Antibody Fv designs against the LAS17 WH1 domain

The target is the WH1 domain of proline-rich protein LAS17 from Saccharomyces cerevisiae: LPKASNKIIDVTVARLYIAYPDKNEWQYTGLSGALALVDDLVGNTFFLKLVDINGHRGVIWDQELYVNFEYYQDRTFFHTFEMEECFAGLLFVDINEASHFLKRVQKRERYA

Starting Fv, numbered sequentially along each chain: VH: QITLKESGPTLVKPTQTLTLTCTFSGFSLSTSGTSDSWIRQPPGKALEWLASILGNGRKYYNPSLKSRLTVTKDTSKNQVVLTMTNMDPVDTATYYCARSDGDYFDYWGQGTLVTVSS VL: DIQMTQSPSSLSTSVGDRVTITCRASQDIISALAWYQQKPGKAPKLLIYDASTLYSGVASRFSGSGSGTDFTFTISSLQPEDVATYFCQQGLLTQYTFGQGTKLEIK

Predicted complex (target, then binder):
Amino acid sequence: LPKASNKIIDVTVARLYIAYPDKNEWQYTGLSGALALVDDLVGNTFFLKLVDINGHRGVIWDQELYVNFEYYQDRTFFHTFEMEECFAGLLFVDINEASHFLKRVQKRERYA
Amino acid sequence: QITLKESGPTLVKPTQTLTLTCTFSGFSLSTSGTSDSWIRQPPGKALEWLASILGNGRKYYNPSLKSRLTVTKDTSKNQVVLTMTNMDPVDTATYYCARSDGDYFDYWGQGTLVTVSS
Amino acid sequence: DIQMTQSPSSLSTSVGDRVTITCRASQDIISALAWYQQKPGKAPKLLIYDASTLYSGVASRFSGSGSGTDFTFTISSLQPEDVATYFCQQGLLTQYTFGQGTKLEIK
């Protein structure tokens, strides 16, 4: 992630799930890696970015956190949110990192 | 003080649909992070989770029973309703509603025994 | 589907003894594990959550440990009021699964 145009607010490890086409049926996408909360300084918006750490370089998935984006903690290790056509879920591996990440997302404007 | 209470019929016949209501107080089911769940326990057997409905409206069902279960909420009445179709004698159990604030159930109703027999 | 296997299924021991009950998950559940006490005719009571955190108002003789797939529940010094059935429960993702229970009795 270029530092000149992106400010990394928090980083952790997560696995990406989706609920599609049944919004109540979750499946692992196979995508996992470093999950970053990013302040896009050029676009004046925030992103969640999942970065491959196992031999592929770069961002493998992202989600803009537009104004009034709703981000939920459904379980201690599982956070969920709505995307355009489906629901997404992030499974964390560390209880303290999950809690810290949630706080940073909810109050992201304060860290920019 | 958080309380939950199960209500509904205590005797149903095979093939009928069971409808149970959980009436709760002391918390709101209108925000994320809190859920109301249905758990049953056949006499002398283990607990079995049936369904959950979260403050954000998301619903989760036990996959082995999903085709028979529907959970809904009415936040204005502080109620959650479970519907279970095609009841069978093996479904005889005490049915609990319980609150969770995450991964665990911190408050439980007293439970209601539902007997399924011809 | 994450299965929870408890052992032993029953246990009889003396007041003052240390009691250990184990719970094994069929998959890695990190620390998304709770322990409950259930007395006859009553609803379960939460004792421990997040594998090792004591719930408010629960006696300090109860403790939990473990992570991943192997978890242990301990009563450091058994008291007469601890006669009950004990259950573990996982809540990692969108489903909840309970162990089959351990019935604890006093000799």

All structures here are computed, so every effect on binding is a prediction rather than a measurement.

1. The first design carries VH Y60M and VL D50F. VH Y60 hydrogen-bonds to target D74, while VL D50 only grazes target T76 and I95. This sequence is predicted to bind far more loosely than the start, which remains the parent. No reliable pose emerges. Methionine cannot replace the tyrosine hydroxyl's bond, a plausible cause, though the swaps are not separated.

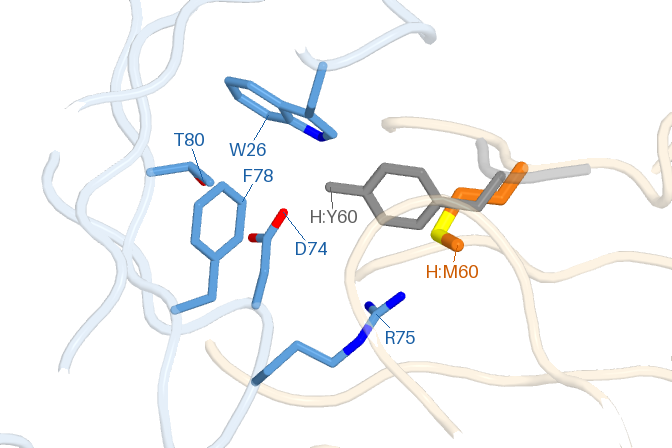
VH Y60M, with the old side chain gray, the new one orange, and target W26, D74, R75, F78 and T80 blue. The close-ups each come from a single predicted structure, whose polar contacts are dashed; the text counts only contacts that most of the models share.

2. This design combines VH K59Q with VL I30F, L93H and Y96A. VH K59 brushes target N24, and VL I30 rests on target F77 and V93. VL L93 packs against target Y17, F78 and L91, and both its backbone and VL Y96 hydrogen-bond to target R75. Predicted binding after these swaps is far weaker, so the parent stays. The model finds no convincing placement. A polar histidine in a hydrophobic patch and the loss of the tyrosine could each be costly.

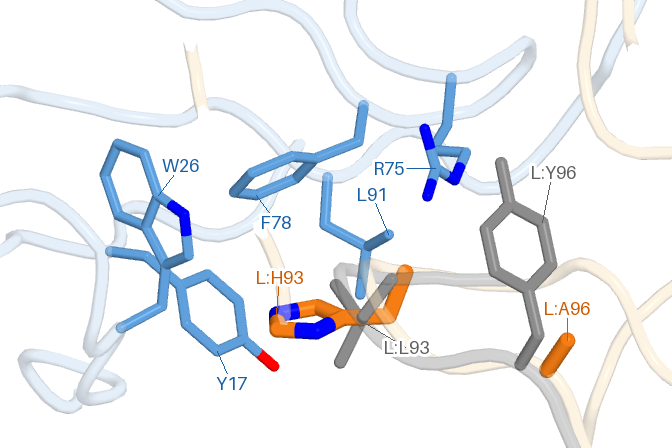
VL L93H and Y96A with target Y17, W26, R75, F78 and L91.

3. The swaps are VH N56K and VL I30L. VH N56 lies against target Y72 and hydrogen-bonds to target D74; VL I30 covers target F77 and V93. In modeled binding, the pair makes the Fv inferior to the parent and is dropped. Both new residues keep the packing, but target D74 loses the hydrogen bond, its salt bridge with VH R58 and its contact with VH L54. Weaker engagement of that aspartate may explain the decline.

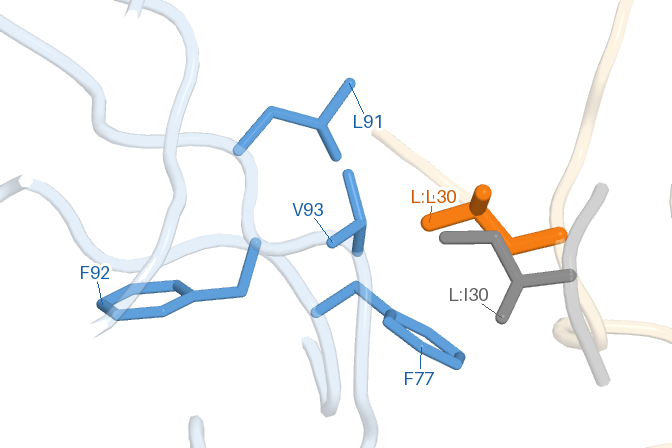
VL I30L beside target F77, L91, F92 and V93.

4. VL I30L, on target F77 and V93, now accompanies VL Y96F, whose tyrosine leans on target R75 and hydrogen-bonds to it. The prediction is that this sequence probably binds more loosely, and the parent stands. Packing survives at both sites, but phenylalanine has no hydroxyl to bond with the arginine. VH D103 also loses part of its hold on target T76. These polar losses may be responsible.

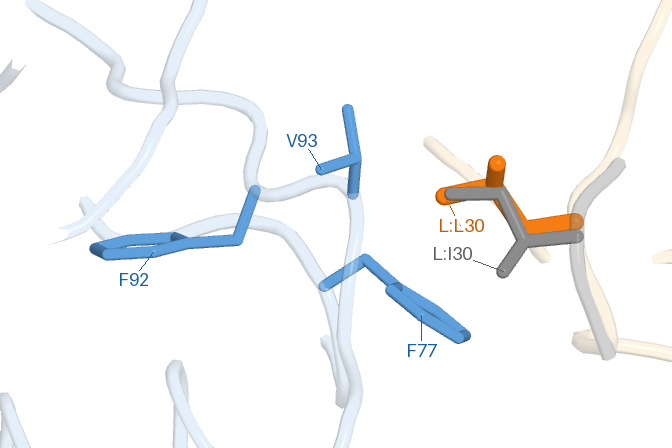
VL I30L with target F77, F92 and V93.

5. This design joins VH S32I and N56K to VL I30L and Y96F. VH S32 skims target Y72 and Q73, VH N56 bonds to target D74, VL I30 meets target F77 and V93, and VL Y96 bonds to target R75. Computed binding after the swaps is weaker, and none is kept. VH I32 finds no lasting contact, and VL L30 reaches only target F77. VH K56 and VL F96 both lack the old hydrogen bonds, which may contribute.

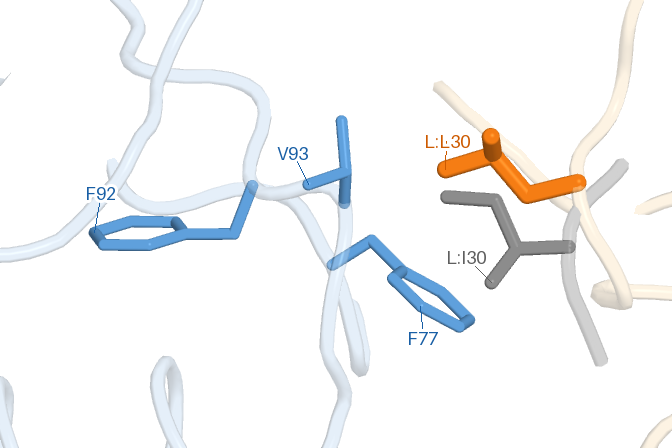
VL I30L near target F77, F92 and V93.

6. The swaps are VH K59Q, at the fringe of target N24, and VL L92Y, where leucine sits on target F77 and L91. For binding, they are predicted to make the Fv superior to the parent, and this design replaces it. Both new residues keep the same neighbors. Elsewhere, the backbones of VL G91 and Q95 gain hydrogen bonds to target R75, and VH K66 bonds to the backbone of target N24. The benefit may come from subtly repositioned loops, and cannot be assigned to either swap.

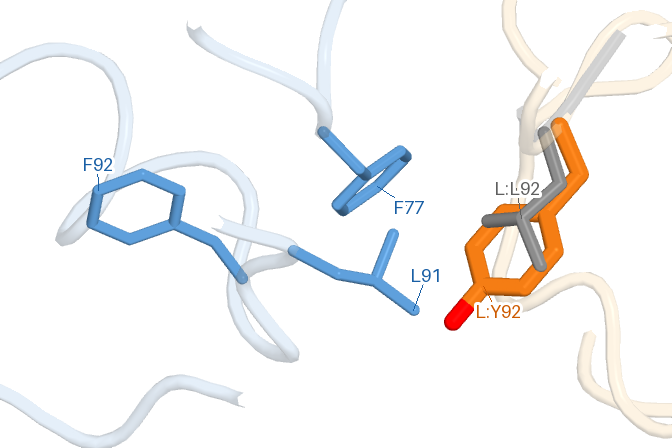
VL L92Y against target F77, L91 and F92.

7. This design has VH S32I and G102D with VL Y92L and Y96F. In the parent, VH S32 bonds to the backbone of target Q73, VH G102 grazes target D74 and R75, VL Y92 covers target F77 and L91, and VL Y96 bonds to target R75. The sequence is expected to bind far more loosely and is discarded. VH D102 bonds to target Q73 and VL L92 keeps its packing, but VH I32 disengages, VL F96 lacks the hydrogen bond, and VH N56 releases target D74. The polar losses seem to outweigh the gains.

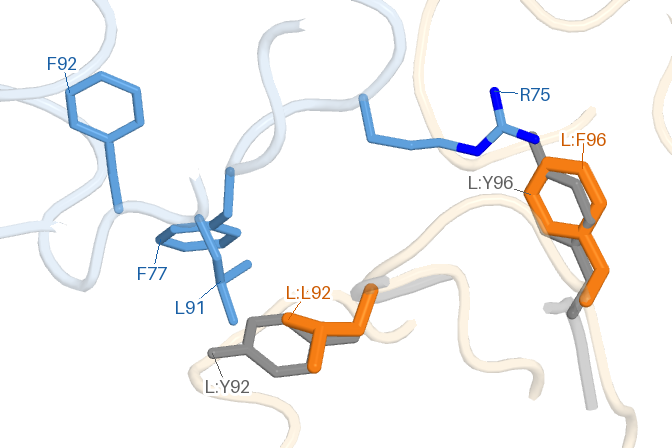
VL Y92L and Y96F with target R75, F77, L91 and F92.

8. VH N56K comes with VL I30L, Y92L and Y96F. VH N56 and VL Y96 bond to target D74 and R75 respectively, while VL I30 and Y92 share target F77. Modeled binding after these swaps is weaker, so the parent is unchanged. Those hydrogen bonds vanish, VL L92 touches only target L91, and VH K66 loses its links to target N24 and E25. The cost is plausibly spread over several sites.

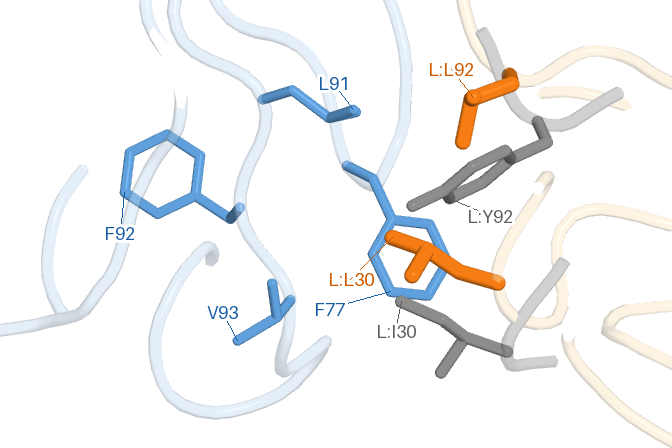
VL I30L and Y92L with target F77, L91, F92 and V93.

9. The swaps are VH R58N, Q59H, Y60F and D103Y. VH R58 forms a salt bridge with target D74 and contacts target T80 and F87, and VH Q59 brushes target N24. VH Y60 bonds to target D74 beside target W26, and VH D103 bonds to target T76. In predicted binding, the set leaves the Fv far inferior to the parent and is dropped. No dependable pose results. Removing the polar groups that hold target D74 and T76 is a likely cause.

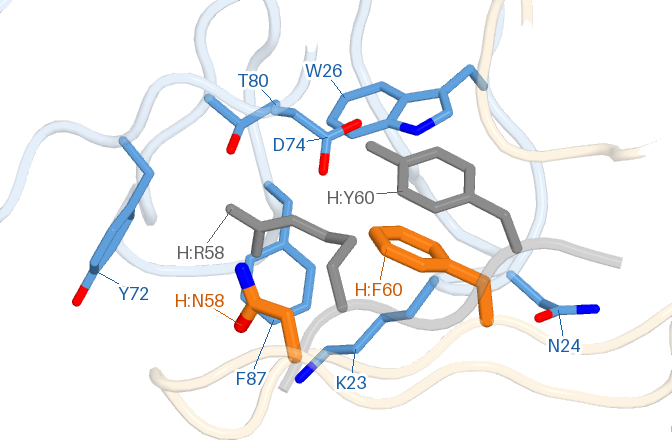
VH R58N and Y60F among target residues including W26, Y72, D74, T80 and F87.

10. VH S32Y and D103T replace the serine bonded to the backbone of target Q73 and the aspartate bonded to the side chain and backbone of target T76. This sequence is computed to bind far more loosely, and the parent stays. VH Y32 reaches target Q106 and bonds to target Q73 through its own backbone, but VH T103 only skims target T76 and F77. VH R58 also leaves target T80 and F87. The new contacts apparently cannot make up for these losses.

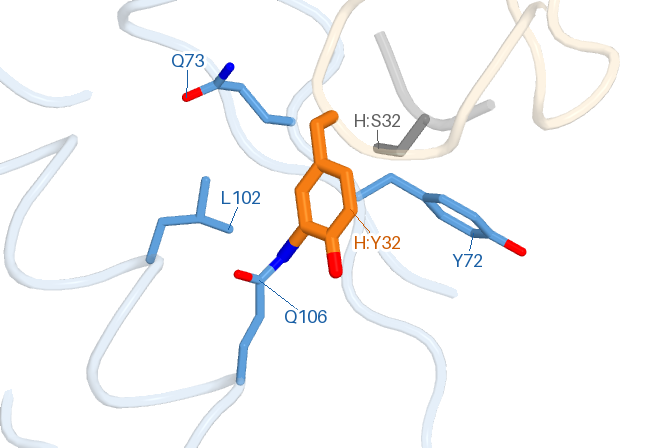
VH S32Y with target Y72, Q73, L102 and Q106.

11. This design pairs VH Y60L with VL L93D. The tyrosine contacts target W26 and D74, and the leucine nestles among target Y17, F78 and L91. Predicted binding after the pair is far weaker, and neither is kept. The Fv has no trustworthy pose. Burying a carboxylate among hydrophobic residues should be expensive, and VH L60 has no hydroxyl to offer target D74.

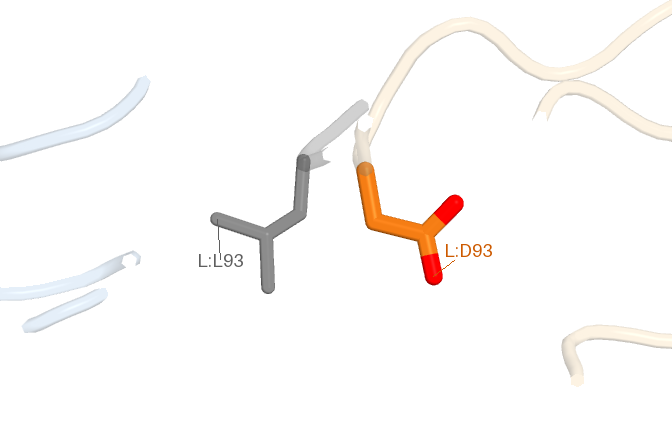
VL L93D, with the old binder laid onto the new pose and no target residue near enough to draw.

12. The swaps are VL Y92L, on target F77 and L91, and VL Y96F, on target R75. They are expected to make the Fv an inferior binder to the parent, which stands. The pose shifts: VL L92 retains only target L91, VL F96 touches target R75 without a hydrogen bond, and VH Y60 leaves target W26. Every design with VL Y96F so far trails its parent, one only probably, which points to the hydroxyl without isolating it.

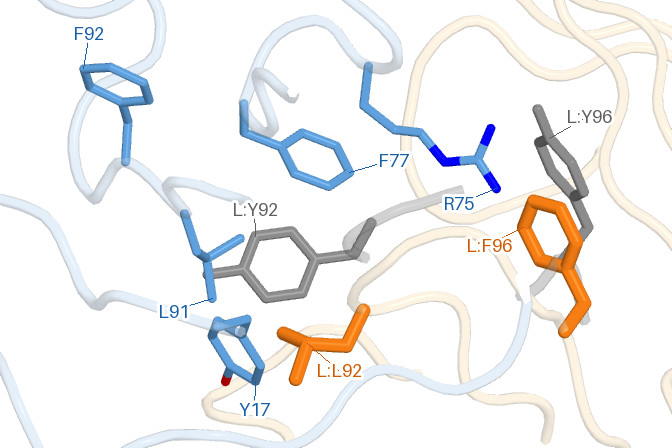
VL Y92L and Y96F near target Y17, R75, F77, L91 and F92.

13. This design carries VH S32T and VL Q95E. The serine bonds to the backbone of target Q73, and the glutamine's backbone bonds to target R75. The sequence is predicted to bind about as tightly as the parent, which is retained. VH T32 now rests on target Y72, and VL E95 keeps the bond to target R75. A main-chain contact presumably tolerates a change of side chain.

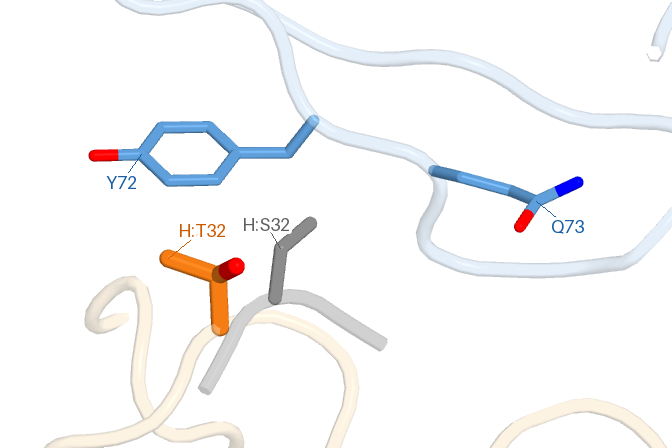
VH S32T beside target Y72 and Q73.

14. VH Y60W and VL T94Q alter residues that both lie against target W26, with the tyrosine also bonded to target D74. Computed binding after the swaps is far weaker, so the parent stays. The model settles on no reliable arrangement. Larger side chains may crowd target W26, and tryptophan, like every other replacement for VH Y60, lacks the hydroxyl.

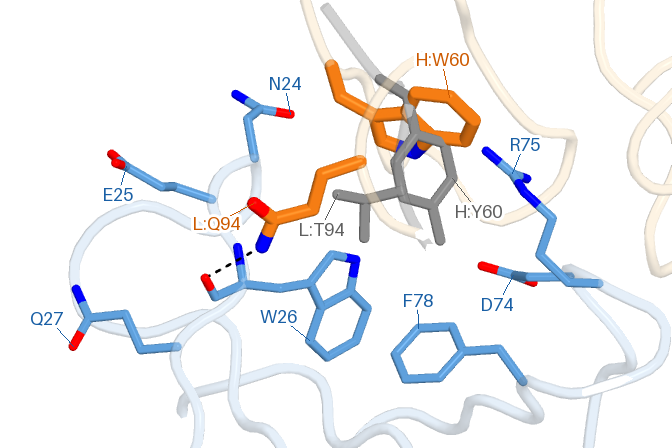
VL T94Q and VH Y60W with target residues including N24, W26, D74, R75 and F78.

15. The swaps are VH S32T, N56K and G102L with VL S31T. VH S32 bonds to the backbone of target Q73, and VH N56 contacts target Y72 and D74. VH G102 grazes target D74 and R75, as VL S31 does target F77 and I95. In modeled binding, the set makes the Fv superior, and it becomes the parent. VH L102 packs against target Q73 and R75, and VH K56 trades the target D74 bond for a salt bridge with target E70. The threonines change little. Leucine may fill space that glycine left open, and the salt bridge, absent from earlier VH N56K designs, may also help, though no swap is isolated.

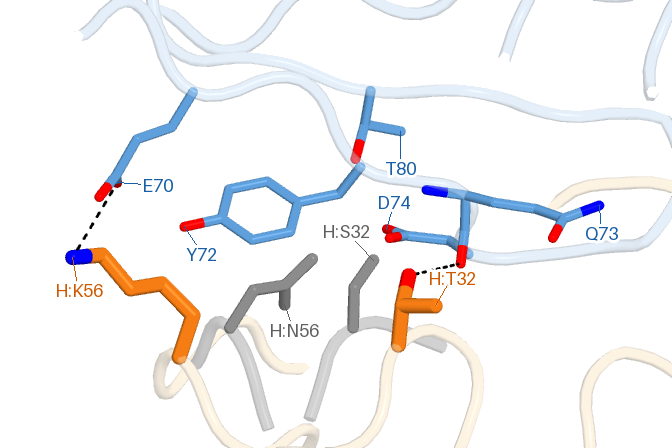
VH N56K and S32T with target E70, Y72, Q73, D74 and T80.

16. This design has VH L54F, where leucine lies against target D74, and VL Y92L, on target F77 and L91. The sequence is predicted to bind slightly more tightly and becomes the parent. VL L92 keeps both contacts, while VH F54 only brushes target D74 and R75. VH Q59 and Y60 gain target K23, and VH R58 gains target Y72, but VH T32 and K56 lose their bonds to target Q73 and E70. These mixed changes do not clearly explain the gain.

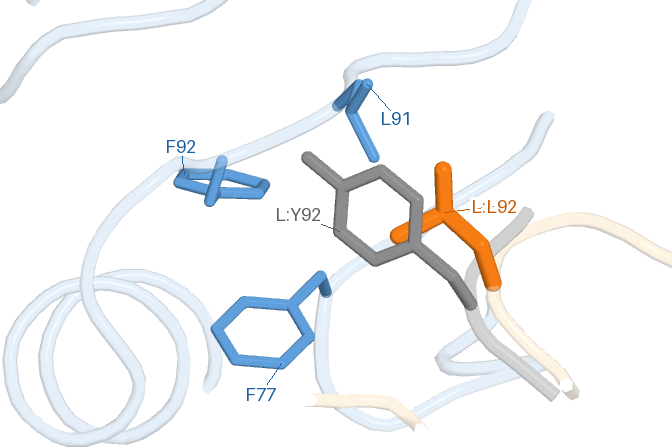
VL Y92L beside target F77, L91 and F92.

Design 16 is the best overall, with a confidently modeled interface and far stronger predicted binding than the start. It carries VH S32T, L54F, N56K, K59Q and G102L, plus VL S31T: VH: QITLKESGPTLVKPTQTLTLTCTFSGFSLSTTGTSDSWIRQPPGKALEWLASIFGKGRQYYNPSLKSRLTVTKDTSKNQVVLTMTNMDPVDTATYYCARSDLDYFDYWGQGTLVTVSS VL: DIQMTQSPSSLSTSVGDRVTITCRASQDIITALAWYQQKPGKAPKLLIYDASTLYSGVASRFSGSGSGTDFTFTISSLQPEDVATYFCQQGLLTQYTFGQGTKLEIK

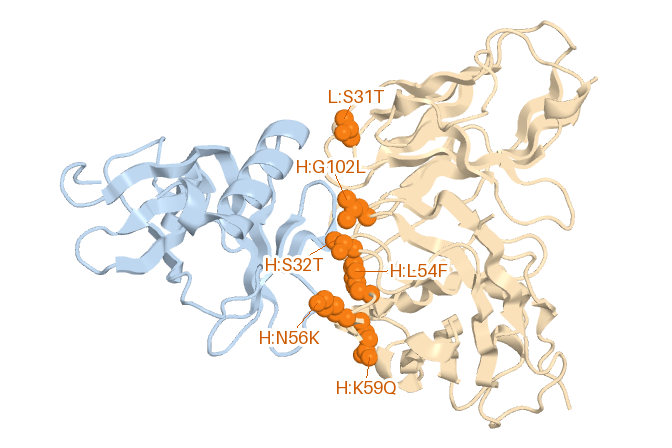
The final complex, with the target pale blue, the binder pale orange, and side chains that differ from the start as orange spheres.

The predictions favor a binder that gives target D74, R75 and T76 well-matched polar partners. VH R58 supplies a positive charge and VH Y60 a hydroxyl for the aspartate. VL Y96 and the backbones of VL L93 and T94 hydrogen-bond to the arginine, and the carboxylate of VH D103 holds the threonine.

Around this core they favor hydrophobic packing: VL I30, A32 and L92 on target F77, VL L93 on target Y17 and F78, and compact VL T94 on target W26. Leucine at VH 102 fits along target Q73 and R75, and VL 92 accepts leucine or tyrosine. At the edge, VH Q59, Y60, Y61, P63 and K66 line the target loop from D22 to E25, with the lysine countering its negative charge.

The predictions disfavor designs that replace VH Y60, VH D103 or VL Y96, or put a polar or charged residue at VL 93. Even the small step from tyrosine to phenylalanine appears only in designs computed to bind less well. Since every swap comes with others, these preferences are inferences from recurring patterns.